An arginine projects from a helix of the bacterial ribosomal RNA large subunit methyltransferase H, one turn from a glutamate, placing opposite charges beside a stretch of hydrophobic side chains. This surface is the target for a minibinder of 63 residues.

Target sequence: MRFEIIYPGKTKEDYLARGVDDFAQRLSRYIDLELKALKAPRPGKGDDEARLIREEGRLLLSRIPDDTLVVALDPGGRLLSSPELADLLGNWQEQGRSRLVFVLGGPLGLSAEVLSRADFTLSLSPMTFTHEMARLLLLEQLYRAWSIRLGTGYHK

Starting binder: MLKELTPEQQKIKAERYARLIEVVKEIVEKGMSKEEAEEALRQYDEYADRLEEYIRTGKPPKR

Co-folded model of the target and the binder:
């Protein structure tokens, strides 16, 4: 199974960018993984947040093939324990799914169109984390989930 | 496993994530060596294991 993680804009905070890279490298030992920082839409004069959210959503959706399993990260999604996430990912692999994309939003969150496309909506925490922190948190959670499935690494 | 976390379990999970953010920030900003960074992450992993065990069982893990 091929995994992609896509989001608008590069990770600007240095320690977060380095953490994201570190966990991505760890996770890539277990899975075929690609991270794609897409070029974020630029705000226009007088643009409201709803328009920016829609433009980001259309950008994200433009990079997702029709036959792809889509997981959106959103505060309104389902909270899972590390073992539950491991089980979910394992089940999709056993079903013979060939590609899975995790979609993260920018500072304003994901559009309704992206959430409607998603096959599953995941929440990391009810507490507020920045959109760049969410990138690090997702990668660590995936690494922990794979370590559980393989009985290696992070899992005791 | 749990289908939905209680408010207390959600708080514990959020505290785990905040700790991870702090650990990664310290590793980078303090310029930790590779060995120091791996030890810091190992200690975090032990902490995270204890919290996930607590969430799963409802009981603090024994030492």
């Amino acid at each position: 199974m091929r995994f992609e993680i896509i989001y608008p804009g590069k990770t600007k905070e240095d320690y977060l960018a380095r953490g994201v890279d570190d966990f991505a490298q760890r996770l890539s030992r277990y899975i075929d993984l690609e991270l794609k920082a897409l070029k974020a839409p630029r705000p226009g004069k007088g643009d409201d947040e709803a328009r920016l959210i829609r433009e980001e959503g259309r950008l994200l959706l433009s990079r997702i093939p029709d036959d792809t399993l889509v997981v959106a990260l959103d505060p309104g999604g389902r909270l899972l324990s590390s073992p539950e996430l491991a089980d979910l990912l394992g089940n999709w692999q056993e079903q013979g799914r060939s590609r899975l994309v995790f979609v993260l939003g920018g500072p304003l969150g994901l559009s309704a169109e992206v959430l409607s496309r998603a096959d599953f909506t995941l929440s990391l925490s009810p507490m507020t984390f920045t959109h760049e922190m969410a990138r690090l948190l997702l990668l660590e959670q995936l690494y922990r989930a794979w370590s559980i499935r393989l009985g290696t690494g992070y899992h005791k | 496993m749990l289908k939905e976390l209680t408010p207390e379990q959600q708080k514990i999970k959020a505290e785990r994530y905040a700790r991870l953010i702090e650990v990664v920030k310290e590793i980078v900003e303090k310029g930790m060596s590779k060995e120091e960074a791996e030890e810091a992450l190992r200690q975090y992993d032990e902490y995270a294991d204890r919290l996930e065990e607590y969430i799963r069982t409802g009981k603090p893990p024994k030492r």

That arginine is Arg144, and its neighbour is Glu140. The binder's first helix lies across the target's Tyr15, Phe23, Leu136 and Leu137, its second faces Arg144, and its N-terminal loop reaches Leu79. All structures here are computed, and each effect comes from comparing modelled interfaces, not from measurement. Every variant is judged against the parent sequence, meaning the best design so far.

The first variant combines L2P, Y17L, K25R and V28E, and it ranks worse. In the binder's first helix, Tyr17 had touched the target's Leu124, Ser125, Phe129 and Leu137 and hydrogen-bonded to Gln141; leucine reaches only Leu137 and Gln141. Binder Glu28 gains a salt bridge to target Arg18 but sits near the like charge of Asp14. New hydrogen bonds from binder Pro2 and Arg25 evidently do not compensate.

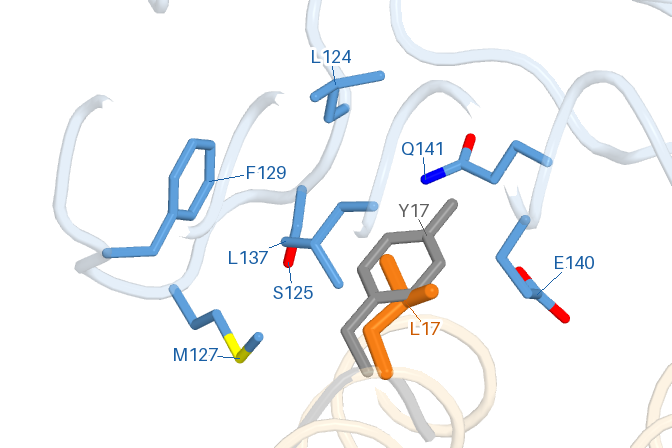
Y17L beside target Leu124, Phe129, Leu137 and Gln141, with the old side chain gray, the new one orange and target residues blue. Only one of the repeated predictions is pictured each time, with dashes for its possible hydrogen bonds; some don't hold up in repeat predictions, and the text doesn't count them.

Q10W with I21M is predicted to bind worse. The binder's Trp10 spreads onto target Leu124 and Ser125, while Tyr17 loses its packing there, which suggests competition for one surface. Met21 keeps the isoleucine's contacts with target Met133, Leu136 and Leu137 but trades Tyr15 for Leu16.

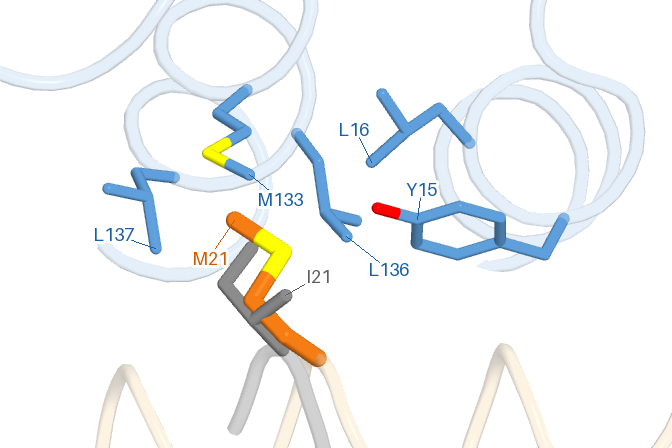
I21M among target Tyr15, Leu16, Met133, Leu136 and Leu137.

Together, Q10V, A14W, R16F and D45I are predicted to be severely damaging. The model cannot place this binder with confidence, so only the old contacts offer clues. Binder Arg16 and Asp45 had formed salt bridges with target Glu140 and Arg144, respectively, and hydrophobic replacements can make neither. Tryptophan also adds bulk where a small alanine had met target Met127.

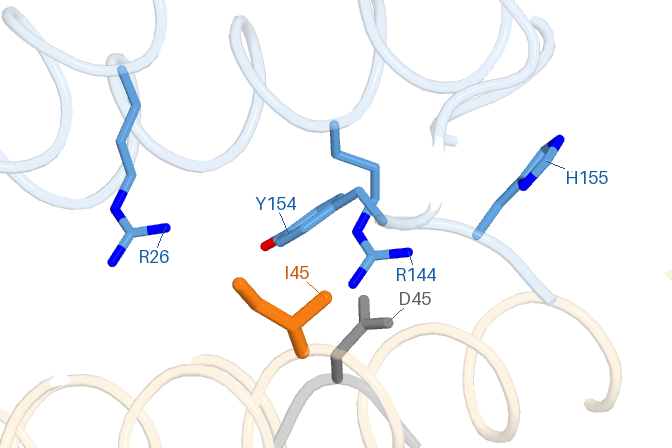
D45I near target Arg144, Tyr154 and His155.

A variant carrying Q10F, Y17F, A48V and E52N ranks far worse, again without a reliable placement. Phenylalanine at binder position 17 lacks the hydroxyl available for bonding to target Gln141, but its share of the loss cannot be separated. Positions 48 and 52, in the second helix, had only grazed the target.

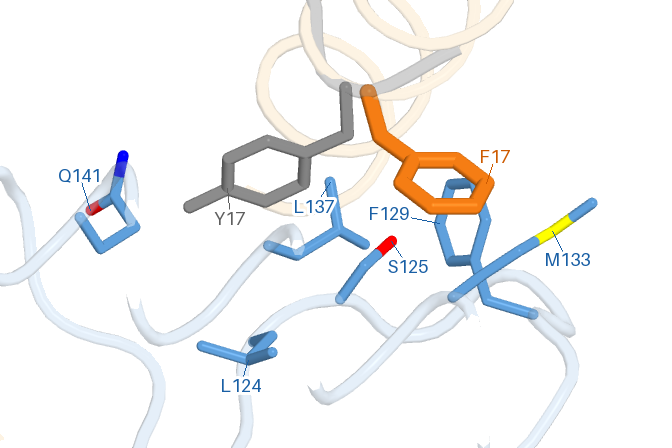
Y17F near target Leu124, Phe129 and Gln141, with the variant laid onto the earlier design's pose.

The pair Q10R and R16Y is predicted to be advantageous. Binder Arg16 had paired with target Glu140 at the price of lying near the positive Arg144. Neutral Tyr16 removes that repulsion and hydrogen-bonds to target Ser82 and Gln141, a plausible source of the gain. Binder Arg10 keeps target Leu79 but loses Pro126, and Tyr44 gains a hydrogen bond to target Glu140. This variant becomes the parent sequence.

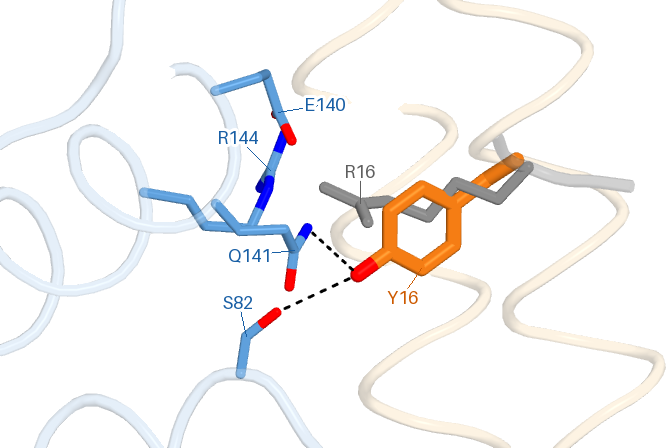
R16Y among target Ser82, Glu140, Gln141 and Arg144.

L2K, Y17W, A48W and I55T together are predicted to diminish binding sharply. No trustworthy complex emerges. The binder's Leu2 had rested on target Leu80, Glu84 and Phe120, a largely hydrophobic spot that may suit lysine poorly, and either tryptophan could crowd the interface.

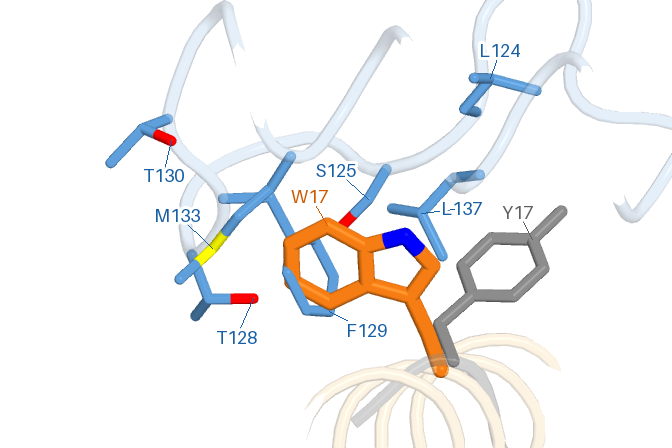
Y17W near target Leu124, Phe129, Met133 and Leu137, with the variant laid onto the earlier design's pose.

With L2A and R42S, the binder ranks worse. Alanine at position 2 loses the leucine's packing and its backbone hydrogen bond to target Arg78, so a larger side chain probably helps hold this loop down. In the second helix, Ser42 gives up the arginine's contact with target His155.

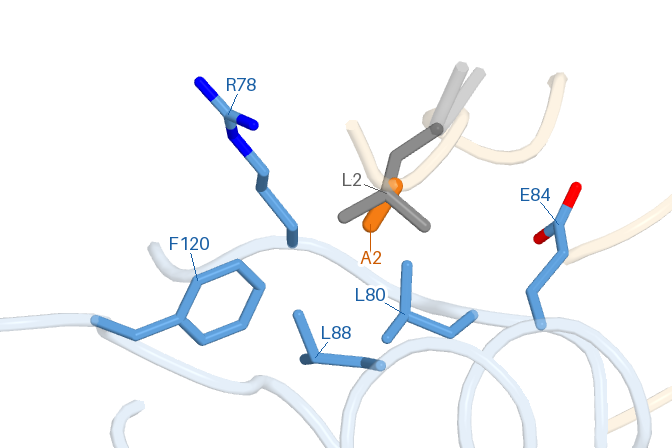
L2A beside target Arg78, Leu80, Glu84 and Phe120.

The changes E4S and D49E are predicted to be harmful. Binder position 4 hardly meets the target before or after. At position 49, glutamate keeps the charge yet loses the salt bridge to target Arg144, suggesting that side-chain length matters too. Binder Tyr44 also slips off target Glu140 and Tyr154.

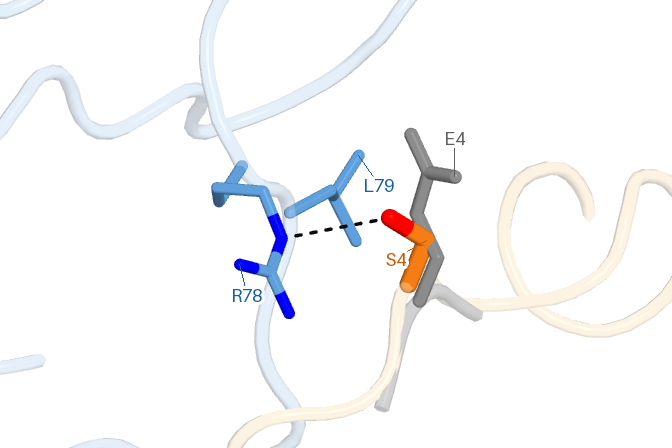
E4S next to target Arg78 and Leu79.

Y16N paired with D45N is predicted to bind worse. The binder's short Asn16 makes no lasting contact where tyrosine had reached target Ser82 and Gln141. Asn45 hydrogen-bonds to target Arg144 and Tyr154, but a neutral amide cannot reproduce the aspartate's salt bridge. Either loss could contribute.

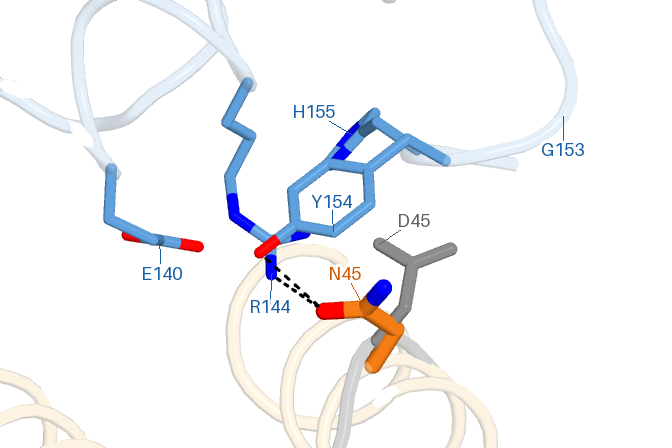
D45N beside target Glu140, Arg144 and Tyr154.

Next come L5A and Y44N, and the variant ranks far worse. Its position on the target is uncertain. Binder Leu5 had covered target Leu79 and Leu80, while Tyr44 had hydrogen-bonded to Glu140 and leaned on Tyr154. Both replacements are smaller and would leave less surface for packing.

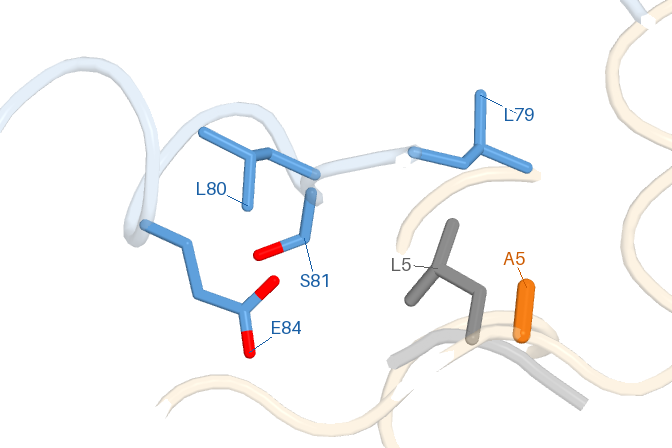
L5A near target Leu79, Leu80 and Ser81.

Combining K3R with Y44N is predicted to be very damaging, and again no dependable complex forms. Binder Lys3 had only brushed target Arg78 and Glu84, and arginine preserves its charge. Suspicion therefore falls on the loss of Tyr44, shared with the previous variant, although that change is never tested alone.

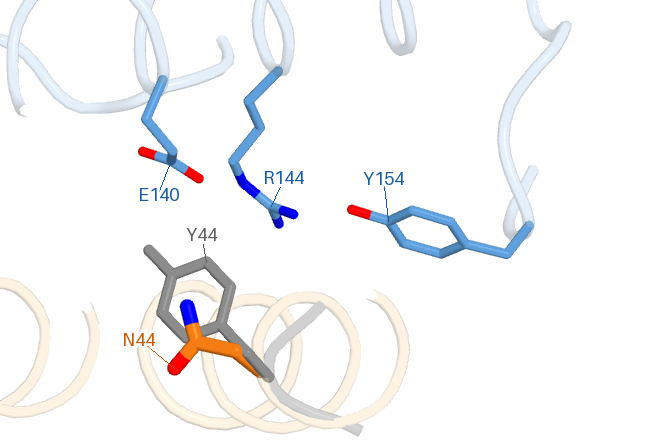
Y44N near target Glu140, Arg144 and Tyr154.

R10K and E52K together are predicted to diminish binding greatly, leaving the binder's placement unresolved. In the parent sequence, Glu52 accepts hydrogen bonds from the backbone and side chain of target Ser82. Lysine cannot accept them, which seems a likelier cause than the conservative swap at binder position 10, beside target Leu79.

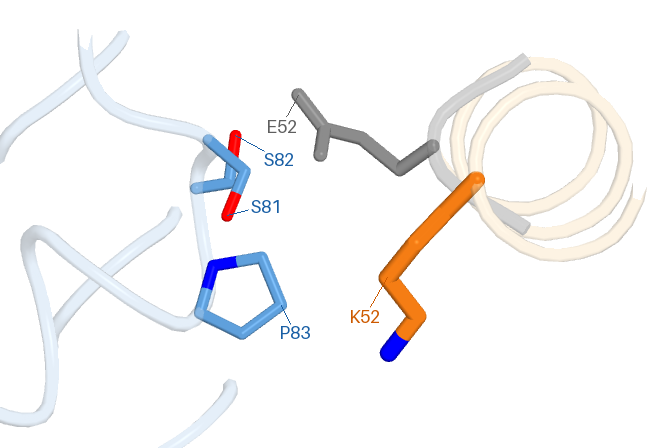
E52K beside target Ser81, Ser82 and Pro83.

The variant with E4Q and R10Q ranks better. In the binder's N-terminal loop, Gln4 packs against target Leu79 and hydrogen-bonds to its backbone, where glutamate had been almost out of contact. Restoring binder Gln10 recovers the contact with target Pro126. Either may help, and the gain comes despite Tyr17 losing its hydrogen bond to target Gln141. Both changes pass into the parent sequence.

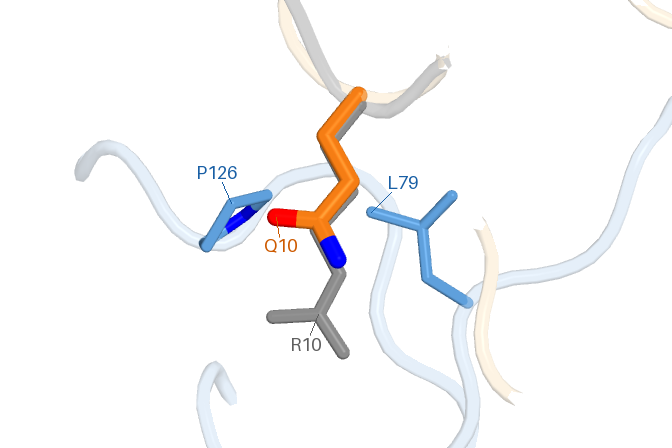
R10Q beside target Leu79 and Pro126.

K3R, A14H, Y17L and V24F are jointly predicted to boost binding. Binder Val24 had touched only target Tyr15 and Leu136; phenylalanine also reaches Arg18, Gly19, Asp22 and Phe23, apparently filling unused space. Binder His14 extends from target Met127 to Phe129 and hydrogen-bonds to Ser125, which the smaller Leu17 no longer touches. Binder Arg3 adds a backbone hydrogen bond to target Glu84.

Y17L appeared earlier in a losing variant, but here it retains contact with target Leu124 and Phe129, so its value may depend on its neighbours. All four changes are carried forward, and none can be credited alone.

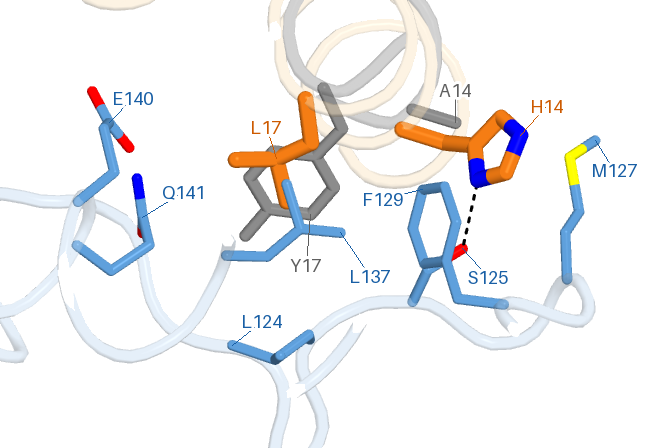
Y17L and A14H among target Leu124, Ser125, Met127, Phe129 and Leu137.

A18S with F24Y is predicted to be tolerated, ranking about level with the parent sequence. Binder Tyr24 keeps the phenylalanine's contacts and adds a hydrogen bond to target Asp22, while Ser18 loosens the alanine's packing on target Phe129. The effects may cancel, or both may be small. Neither change is kept.

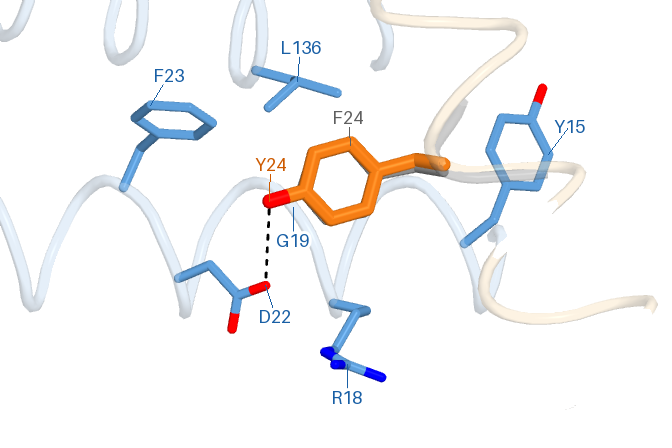
F24Y among target Tyr15, Arg18, Asp22, Phe23 and Leu136.

When H14Y is joined with E52Y, the binder ranks far worse. Its Tyr14 still touches target Met127 and Phe129 but lacks the histidine's bond to Ser125. Tyr52 lies against target Ser82 and His155 without the glutamate's hydrogen bonds. Ring packing appears to be a poor substitute for these well-placed polar contacts.

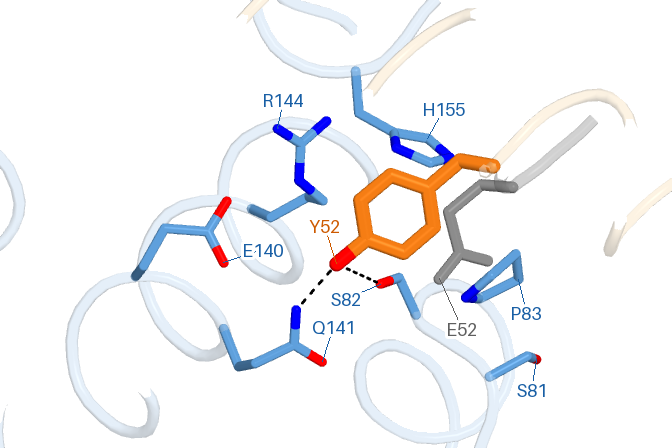
E52Y near target Ser81, Ser82, Pro83 and His155.

The combination of L20Y and Y44R is predicted to be highly harmful, and it yields no credible binding pose. Binder Leu20 had nestled among target Phe23, Leu136, Leu137 and Glu140, where tyrosine may be too large. Arginine at binder position 44 might pair with target Glu140, but it would also bring positive charge toward Arg144.

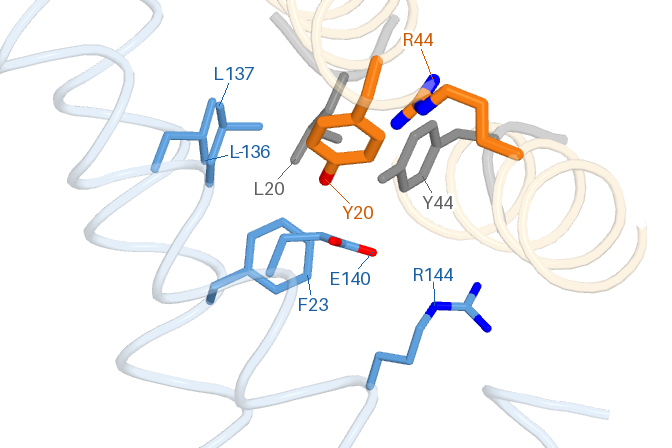
L20Y and Y44R near target Phe23, Leu136, Glu140 and Arg144.

Introducing K13M and D45Y gives a variant predicted to bind much worse. The binder's Lys13 had donated hydrogen bonds to target Gln141 and the Leu80 backbone, which methionine cannot do. Tyr45 packs broadly on target Phe23, Glu140, Arg144 and Tyr154, even bonding to Glu140, but forfeits the salt bridge. The added contact evidently does not repay the lost polar pairings.

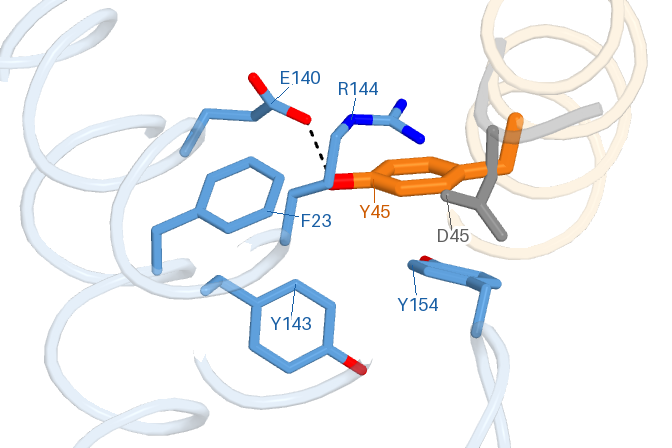
D45Y among target Phe23, Glu140, Arg144 and Tyr154.

F24L with A48Q ranks far worse. Of the whole patch covered by binder Phe24, leucine retains only target Leu136, and nearby Leu20 loses its packing on target Leu136 and Leu137. Binder Gln48 gains contact with target Arg144. The missing ring is the more probable cause, consistent with tyrosine having been tolerated at position 24.

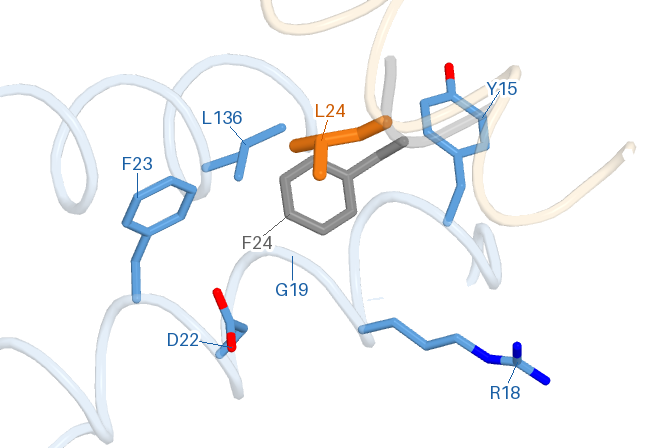
F24L beside target Tyr15, Arg18, Asp22, Phe23 and Leu136.

The best design overall carries K3R, E4Q, A14H, R16Y, Y17L and V24F. It ranks far better than the starting binder, and its interface is predicted with confidence.

Final binder: MLRQLTPEQQKIKHEYLARLIEVFKEIVEKGMSKEEAEEALRQYDEYADRLEEYIRTGKPPKR

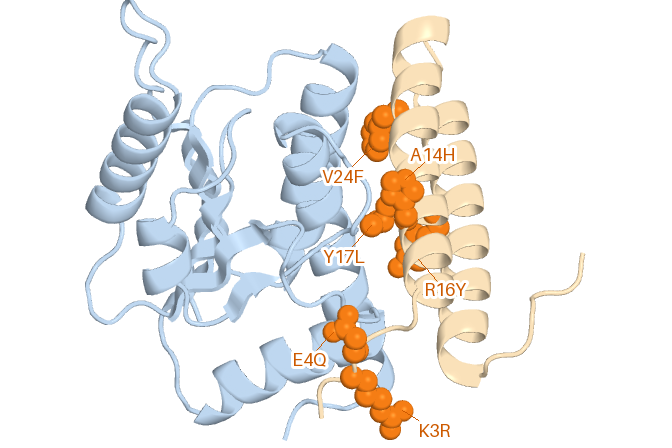
The whole final complex, with the target pale blue, the binder pale orange and side chains that differ from the start as orange spheres.

For this target, the predictions favor a hydrophobic face on the binder's first helix, bordered by precisely placed polar groups. Leu17, Leu20 and Ile21 cover the target's patch around Phe129, Met133, Leu136 and Leu137, and an aromatic ring at binder position 24, either phenylalanine or tyrosine, spans target Tyr15 to Phe23. Along the edge, binder Lys13, His14 and Tyr16 hydrogen-bond to target Leu80, Ser125, Ser82 and Gln141. Leucines at binder positions 2 and 5 hold the N-terminal loop against the target around Leu80.

On the second helix, the predictions favor aspartates at positions 45 and 49 for target Arg144, tyrosine at 44 against Glu140, and glutamate at 52 for Ser82. They argue against positive charge near Arg144, shrinking the side chains at binder positions 2, 5, 24 and 44, and trading established hydrogen bonds or salt bridges for bulk. Because the changes always came in groups, each of these preferences remains an inference.